User: How does a small helical protein grip a surface where exposed methionine, leucine and isoleucine lie beside hydroxyl groups and charged side chains? The target is an HPr domain-containing protein from Domibacillus, and the design is a 93-residue minibinder.

Target sequence: MFVKTVYISGFMPENATLLVHLASQYVSDIHLEYQNRKVNVKSIMGVLSLGSIKGEMTLTAKGIDEYEAIKAIGAAMESKKTRSA

Starting binder: NNAGLKNLPPKESLKRFQKFLDYANKLFDKLSAFLAKNLKKVSKKKARKMYLKILDILAKKFSDDAMIQKNIKFLKTKKVFGLFYEHVELLAQ

In silico complex, binder last:
Amino acid sequence: MFVKTVYISGFMPENATLLVHLASQYVSDIHLEYQNRKVNVKSIMGVLSLGSIKGEMTLTAKGIDEYEAIKAIGAAMESKKTRSA
Amino acid sequence: NNAGLKNLPPKESLKRFQKFLDYANKLFDKLSAFLAKNLKKVSKKKARKMYLKILDILAKKFSDDAMIQKNIKFLKTKKVFGLFYEHVELLAQ
């Protein structure tokens, strides 16, 4: 299991579809924990249920491609902090 | 003895919220797969009615949990449905 703390300035619900699509390309089970809520990043309703999020969160991946998954998802979430909606 | 769910300790309240998410994810994963396969047969208006009906079922199942009800109210918004439907369109590609 690989765990990473990610700091983001803003993740909007509008980004959920791309994140789910990216996460679905990995075999690993991928979860995001934010404010005591843990959601499967491959499930659209789980991700949407978080709404808008800022600050610290924890990414967890467990599987054969867990390192690659965490790197890709973490980078995608952090890159959104520089993008205009 | 079953205690009232709306008065659960924070740890048990988090477990119930997680059960809600797991159940919702199963139902909406099935719905999105169905809609993606039937994108030309089922209008977006009909898709929204199906989406909202699932949320109504969940609202009744968890009727005594204020945190879950607040989350369901957010999920019922037209904006969130639109984002769900965008996911459906991506699956259909």

Model: It has to cover the greasy side chains while leaving polar groups with either water or a new partner. The structures and binding outcomes here are all predictions, with no measurements behind them. Each variant carries substitutions in the binder and is compared with the working design, the best one so far.

User: What does p.Glu86Lys do in helix 4?

Model: Predicted binding is essentially unchanged. Glutamate only grazes target Thr17, whereas the longer lysine rests against it. Reversing the charge seems to matter little at this edge, and the start remains the working design.

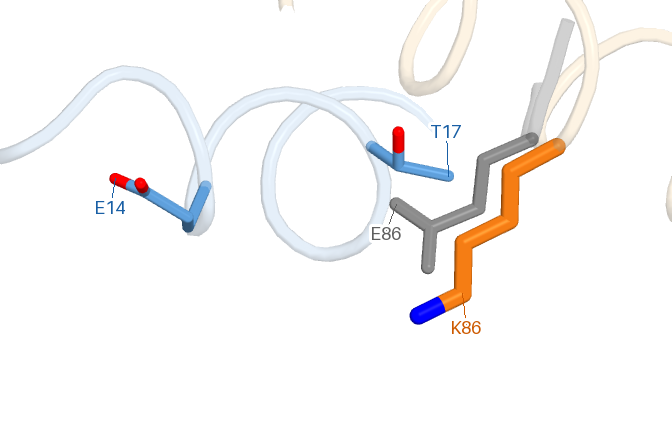
The p.Glu86Lys substitution, with the old side chain gray, the new one orange, and target Glu14 and Thr17 blue. Throughout, dashed lines are the polar contacts of just the one model drawn; only those that persist from model to model count as bonds in the text.

User: And p.Lys79Tyr, in the same helix?

Model: It is predicted to be neutral and is not kept. Lysine forms a salt bridge with target Glu14. Tyrosine instead hydrogen-bonds to that residue's side chain and backbone and leans on target Pro13, which may compensate for the missing charge pair.

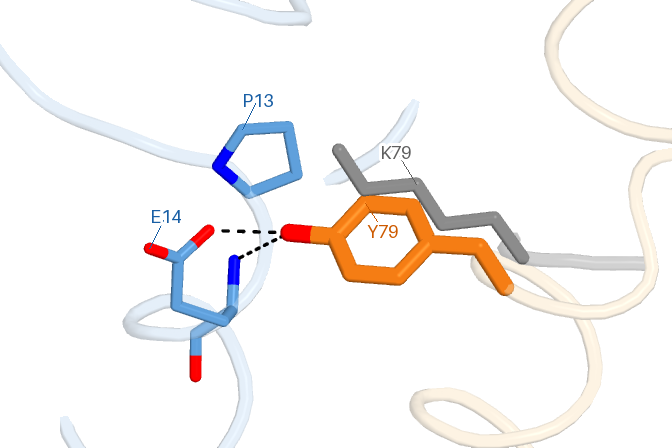
The p.Lys79Tyr substitution beside target Pro13 and Glu14.

User: How does p.Leu75His fare in helix 3?

Model: It is predicted to destabilize the complex. Leucine nestles against target Met45, Leu48 and Ser49, and a polar imidazole probably suits that largely hydrophobic patch poorly. The variant cannot be placed reliably on the target, so its contacts are unknown. Leucine stays.

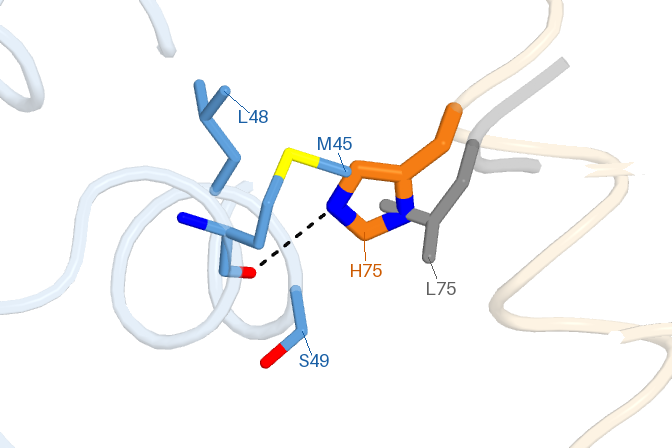
The p.Leu75His substitution with target Met45, Leu48 and Ser49.

User: What about p.Tyr51Arg in helix 2?

Model: This variant is predicted to bind more weakly and is dropped. The tyrosine lies against target Met45, and aromatic rings pair well with methionine. Arginine would bring a charge to that nonpolar contact, a plausible cost, although the variant's binding geometry is uncertain.

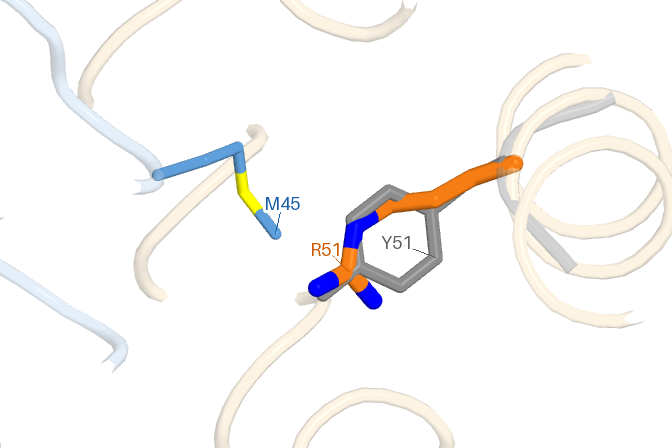
The p.Tyr51Arg variant overlaid on the working design's pose, with target Met45.

User: In helix 1, what comes of p.Leu21Met?

Model: A predicted gain, making this the working design. Leucine only skims target Lys38, Val39 and Ser49, while methionine settles against that serine. Its unbranched, flexible chain may reach a surface that leucine cannot.

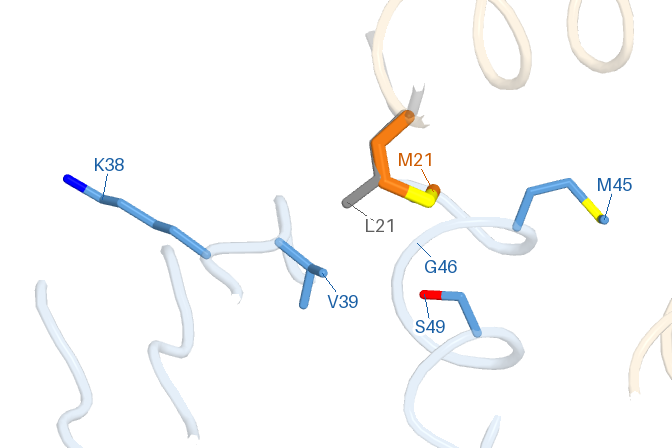
The p.Leu21Met substitution among target Lys38, Val39, Met45, Gly46 and Ser49.

User: Suppose p.Leu14Ala in helix 1 comes with p.Asn71Gly in helix 3?

Model: Together they leave predicted stability about the same, and neither is kept. Alanine retains little of leucine's contact with target Asn36, and glycine gives up asparagine's hydrogen bond to the backbone of target Ser49. Neither interaction appears essential, though the substitutions are not separated here.

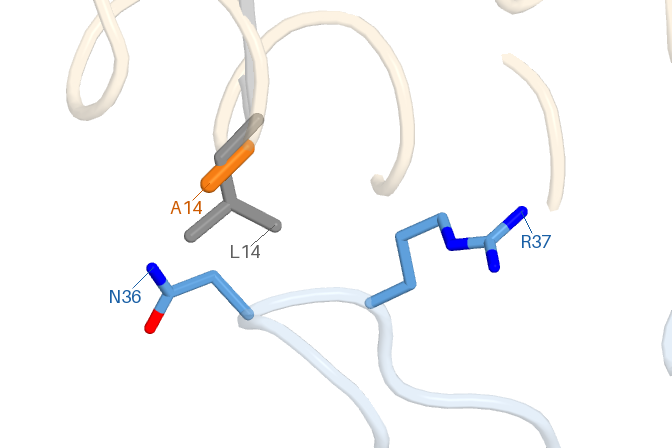
The p.Leu14Ala substitution near target Asn36 and Arg37.

User: What about p.Gln18Leu in helix 1 with p.Phe74Tyr in helix 3?

Model: The pair is predicted to stabilize the complex, and both enter the working design. Binder position 18 still meets target Lys38, and binder position 74 still covers target Gly51. Elsewhere, the backbone of binder Pro10 gains a hydrogen bond to target Asn36, and binder Phe17 reaches target Lys38. Helix 1 may sit better, but neither substitution can take the credit alone.

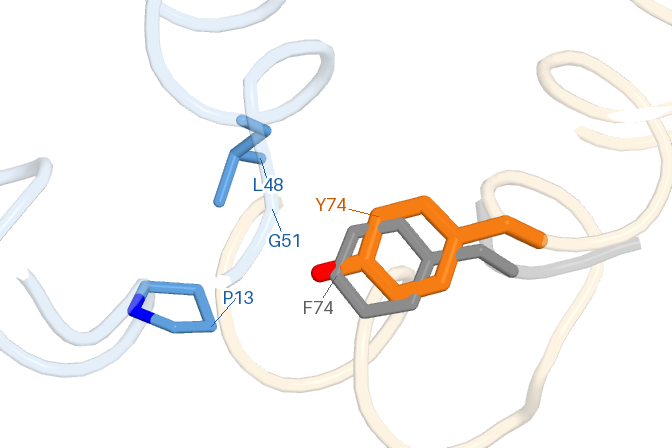
The p.Phe74Tyr substitution with target Pro13, Leu48 and Gly51.

User: What follows from p.His87Leu in helix 4?

Model: A large predicted loss, so histidine stays. It rests against target Ile44 in the working design, while the leucine variant has no dependable bound arrangement. Hydrophobicity alone seems insufficient here; the ring's flat shape or its capacity for hydrogen bonding may matter.

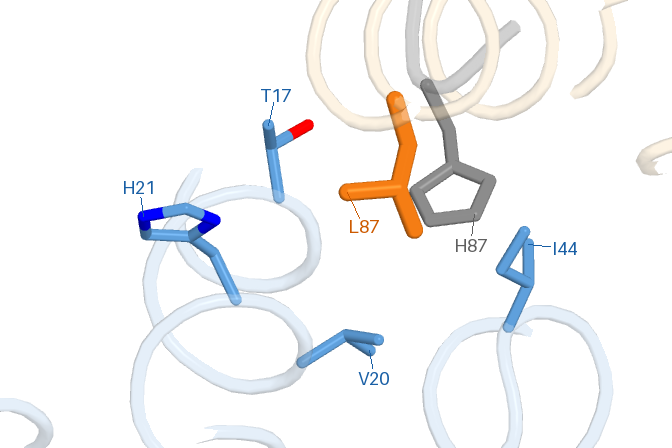
The p.His87Leu substitution with target Thr17, Val20, His21 and Ile44.

User: How does p.Asn25Asp do in helix 1?

Model: The variant is predicted to bind more tightly and becomes the working design. Asparagine simply touches target Ser43; aspartate keeps that contact and adds a hydrogen bond. A carboxylate is a strong acceptor for a serine hydroxyl, which probably explains a benefit with almost no change in size.

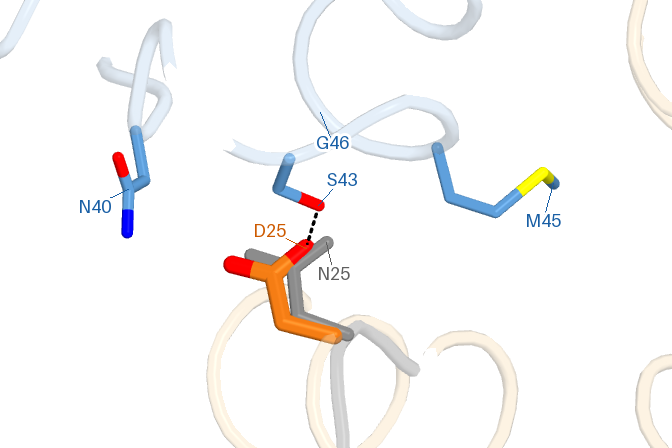
The p.Asn25Asp substitution near target Asn40, Ser43, Met45 and Gly46.

User: And p.Phe17Gln, also in helix 1?

Model: That is predicted to destabilize the complex and is set aside. Phenylalanine spans target Arg37, Lys38 and Val39. Glutamine keeps the arginine contact and hydrogen-bonds to the lysine's backbone, apparently too little to replace the ring. Binder Met21 shifts from target Val39 to Ser49, while binder Pro10 loses its bond to target Asn36 and binder Met67 leaves target Arg37.

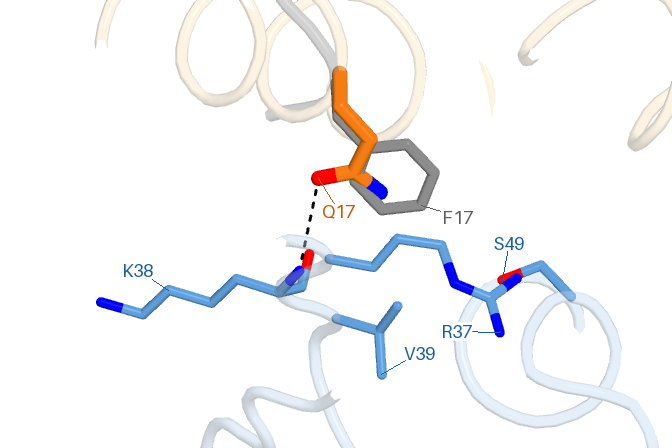
The p.Phe17Gln substitution with target Arg37, Lys38, Val39 and Ser49.

User: What happens with p.Phe28Val in helix 1 plus p.Asn71Trp in helix 3?

Model: The variant is predicted to bind much more weakly, so neither is kept. Valine still meets target Met45, though with a smaller side chain. Tryptophan lies against target Arg37, replacing asparagine's bond to the target Ser49 backbone. Binder Tyr74 gains a hydrogen bond to the target Leu48 backbone, but binder Pro10, Met21 and Met67 lose contacts. Poorer coverage of the target methionine, crowding by tryptophan, or both could be responsible.

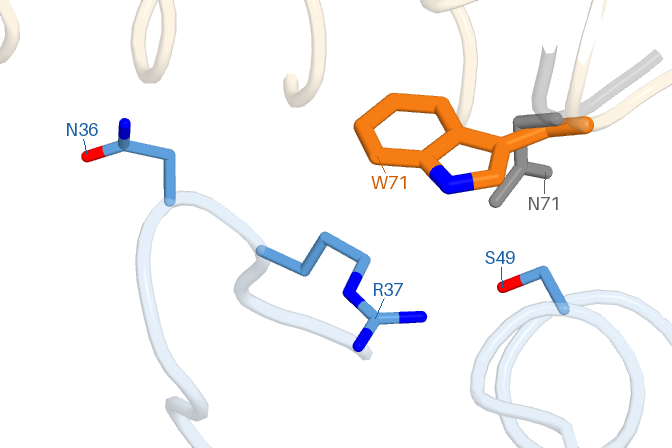
The p.Asn71Trp substitution with target Asn36, Arg37 and Ser49.

User: What is the effect of p.Leu14Lys in helix 1?

Model: No appreciable change is predicted, and leucine stays. Leucine touches target Asn36 and Arg37; lysine touches target Asn36 and Lys38 and forms a salt bridge with target Glu33. Contacts also shift around binder Phe17 and Met21. The new charge pair may only repay the cost of shedding water.

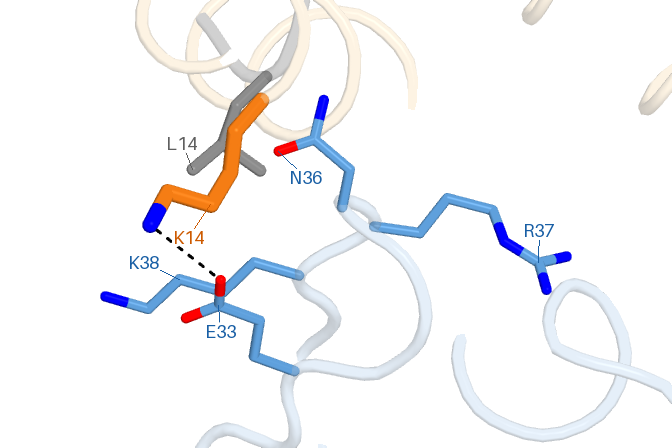
The p.Leu14Lys substitution beside target Glu33, Asn36, Arg37 and Lys38.

User: And p.Pro10Tyr, near the start of that helix?

Model: Predicted binding holds level, so proline remains. Its backbone hydrogen bond to target Asn36 gives way to a tyrosine that rests on that residue and hydrogen-bonds to target Glu33. Binder Leu14 and Met21 gain contacts while binder Met67 and Leu75 lose some, suggesting an even trade.

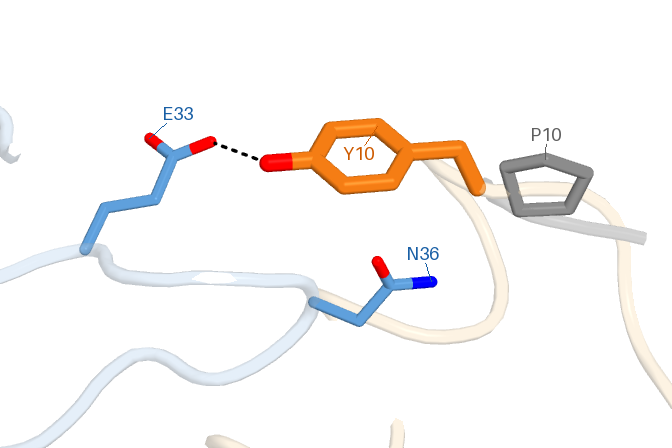
The p.Pro10Tyr substitution near target Glu33 and Asn36.

User: What does p.Ser13Gln do, a turn further along?

Model: It makes little predicted difference and is not adopted. Serine hydrogen-bonds to target Asn36, which glutamine merely brushes, and binder Met67 loses touch with target Arg37. A peripheral hydrogen bond may be worth little when water can replace it.

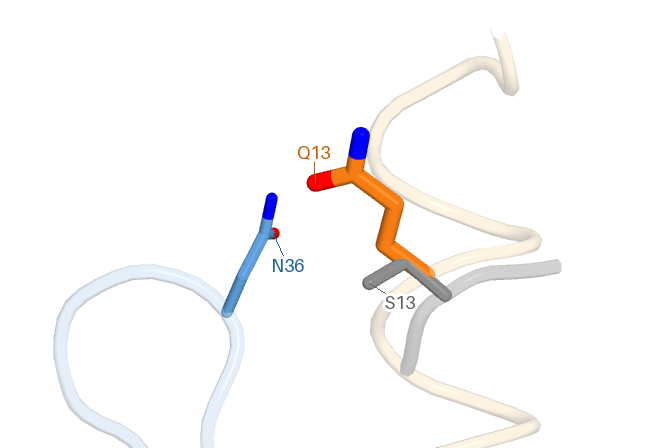
The p.Ser13Gln substitution beside target Asn36.

User: How about p.Leu83Tyr in helix 4?

Model: It brings a predicted loss, and leucine is retained. Both side chains contact target Pro13, Glu14 and Leu48, but with tyrosine the salt bridge from binder Lys79 to target Glu14 disappears. The larger ring may disturb the local fit. The bridge alone is a doubtful explanation, since p.Lys79Tyr replaces it at no predicted cost.

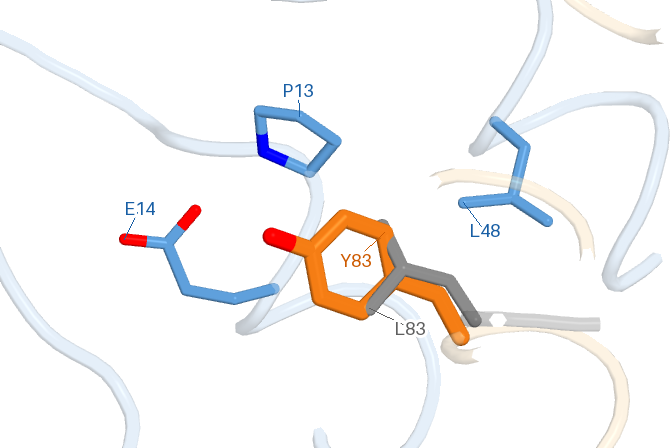
The p.Leu83Tyr substitution with target Pro13, Glu14 and Leu48.

User: What comes of p.Ser32Ile in helix 1?

Model: It is predicted to stabilize the complex and joins the working design. Serine has no consistent contact with the target, while isoleucine just reaches target Ile44. Elsewhere, binder Leu14 gains target Glu33, and binder Met21 moves from target Val39 to Met45 and Ser49, while binder Pro10 and Phe84 lose contacts. Extending the hydrophobic rim may help, but so light a touch does not fully explain the result.

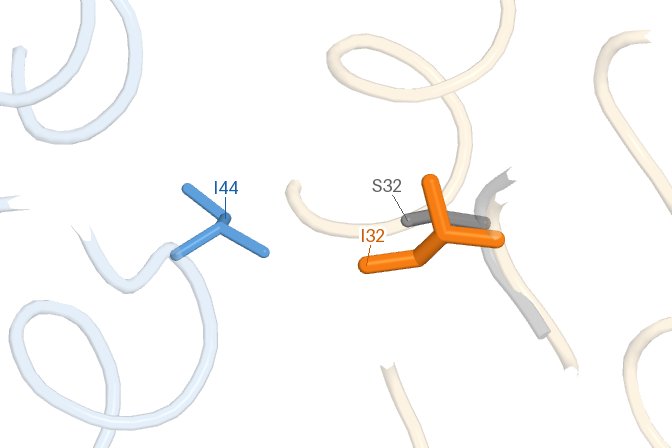
The p.Ser32Ile substitution near target Ile44.

User: And p.Val80Ile in helix 4?

Model: Predicted stability is much the same, so valine stays. Either residue sits against target Leu48, which suggests room for the extra carbon. Binder Tyr74 gains a hydrogen bond to that leucine's backbone, while binder Met67 parts from target Asn36.

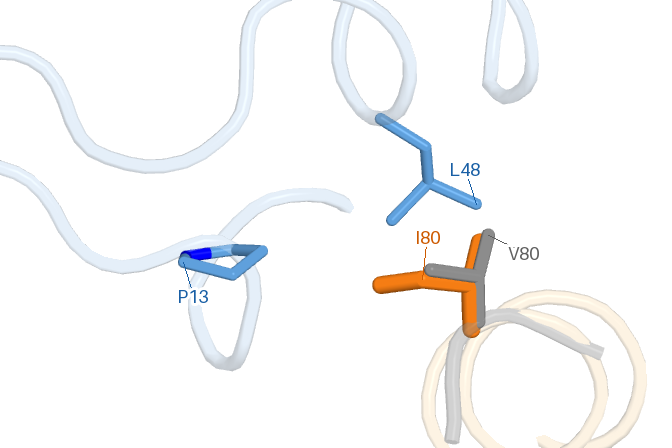
The p.Val80Ile substitution with target Pro13 and Leu48.

User: What does p.Leu14Gly do in helix 1?

Model: It is predicted to be neutral and is not carried forward. Leucine now lies across target Glu33, Asn36, Arg37 and Lys38, a patch that glycine scarcely reaches. The contacts do not explain this tolerance: a side chain can look well engaged and apparently contribute little.

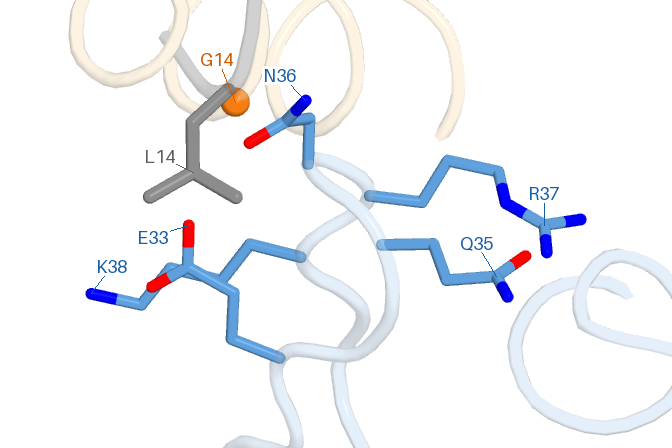
The p.Leu14Gly substitution with target Glu33, Gln35, Asn36, Arg37 and Lys38.

User: What about p.Leu14Asn with p.Ile32Leu, both in helix 1?

Model: Predicted binding is comparable, leaving the working design as it is. Asparagine still touches target Asn36 and Lys38, and turns leucine's other contacts into hydrogen bonds with target Glu33 and the target Arg37 backbone. Binder Leu32 grazes target Ile44 as isoleucine does, and binder Met67 loses target Asn36 and Arg37. Both substitutions seem tolerated, though opposing effects could cancel.

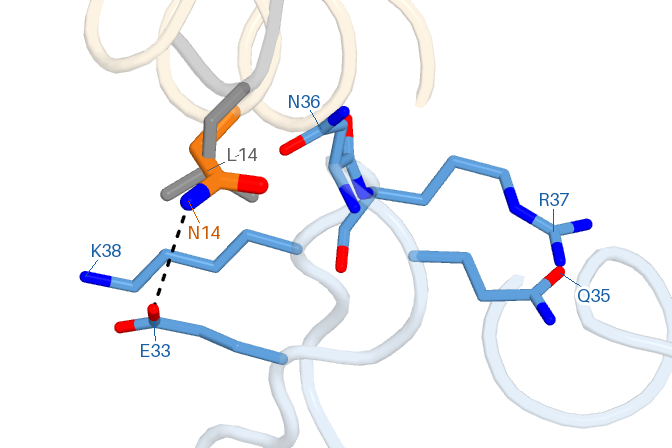
The p.Leu14Asn substitution with target Glu33, Gln35, Asn36, Arg37 and Lys38.

User: Which design comes out best overall?

Model: The one carrying p.Gln18Leu, p.Leu21Met, p.Asn25Asp, p.Ser32Ile and p.Phe74Tyr. It is predicted to bind far more tightly than the start, and its interface is modelled with confidence.

Final binder: NNAGLKNLPPKESLKRFLKFMDYADKLFDKLIAFLAKNLKKVSKKKARKMYLKILDILAKKFSDDAMIQKNIKYLKTKKVFGLFYEHVELLAQ

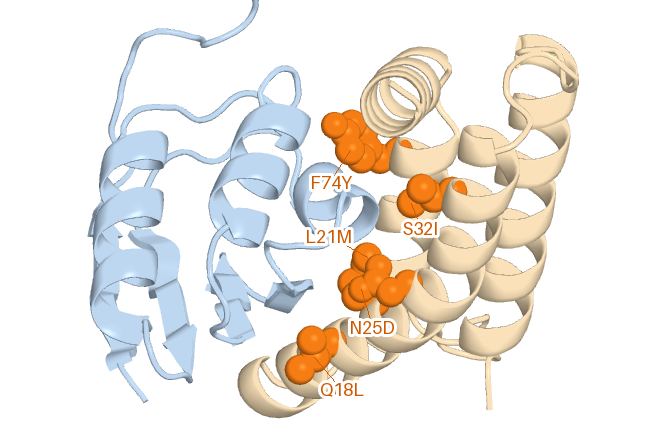
The whole final complex, with the target pale blue, the binder pale orange, and side chains that differ from the start as orange spheres.

User: So what does this target want from a binder?

Model: The predictions favor a fitted, mostly nonpolar cover for the target helix bearing Ile44, Met45, Leu48 and Ser49. On the binder, that means leucine at 75, an aromatic ring at 51, flexible methionine at 21 and an aliphatic side chain at 32, with valine or isoleucine at 80. Binder Phe28 and Phe84 also surround target Met45, though their individual contributions are untested.

Around that core, they favor binder Phe17 across the target strand from Arg37 to Val39, binder Asp25 bonded to target Ser43, and binder Leu83 against target Pro13, Glu14 and Leu48. Binder His87 is worth preserving too: in the final model it touches target Val20 and Ile44 and hydrogen-bonds to target Thr17. Binder Leu18 and Tyr74 are supported only as a pair.

The predictions argue against histidine at binder position 75, arginine at 51, glutamine at 17 and tyrosine at 83, and most strongly against leucine at 87 or the combination of valine at 28 with tryptophan at 71. Binder positions 10, 13, 14, 79 and 86 tolerate the substitutions tried, but new hydrogen bonds or salt bridges along that rim bring no predicted gain.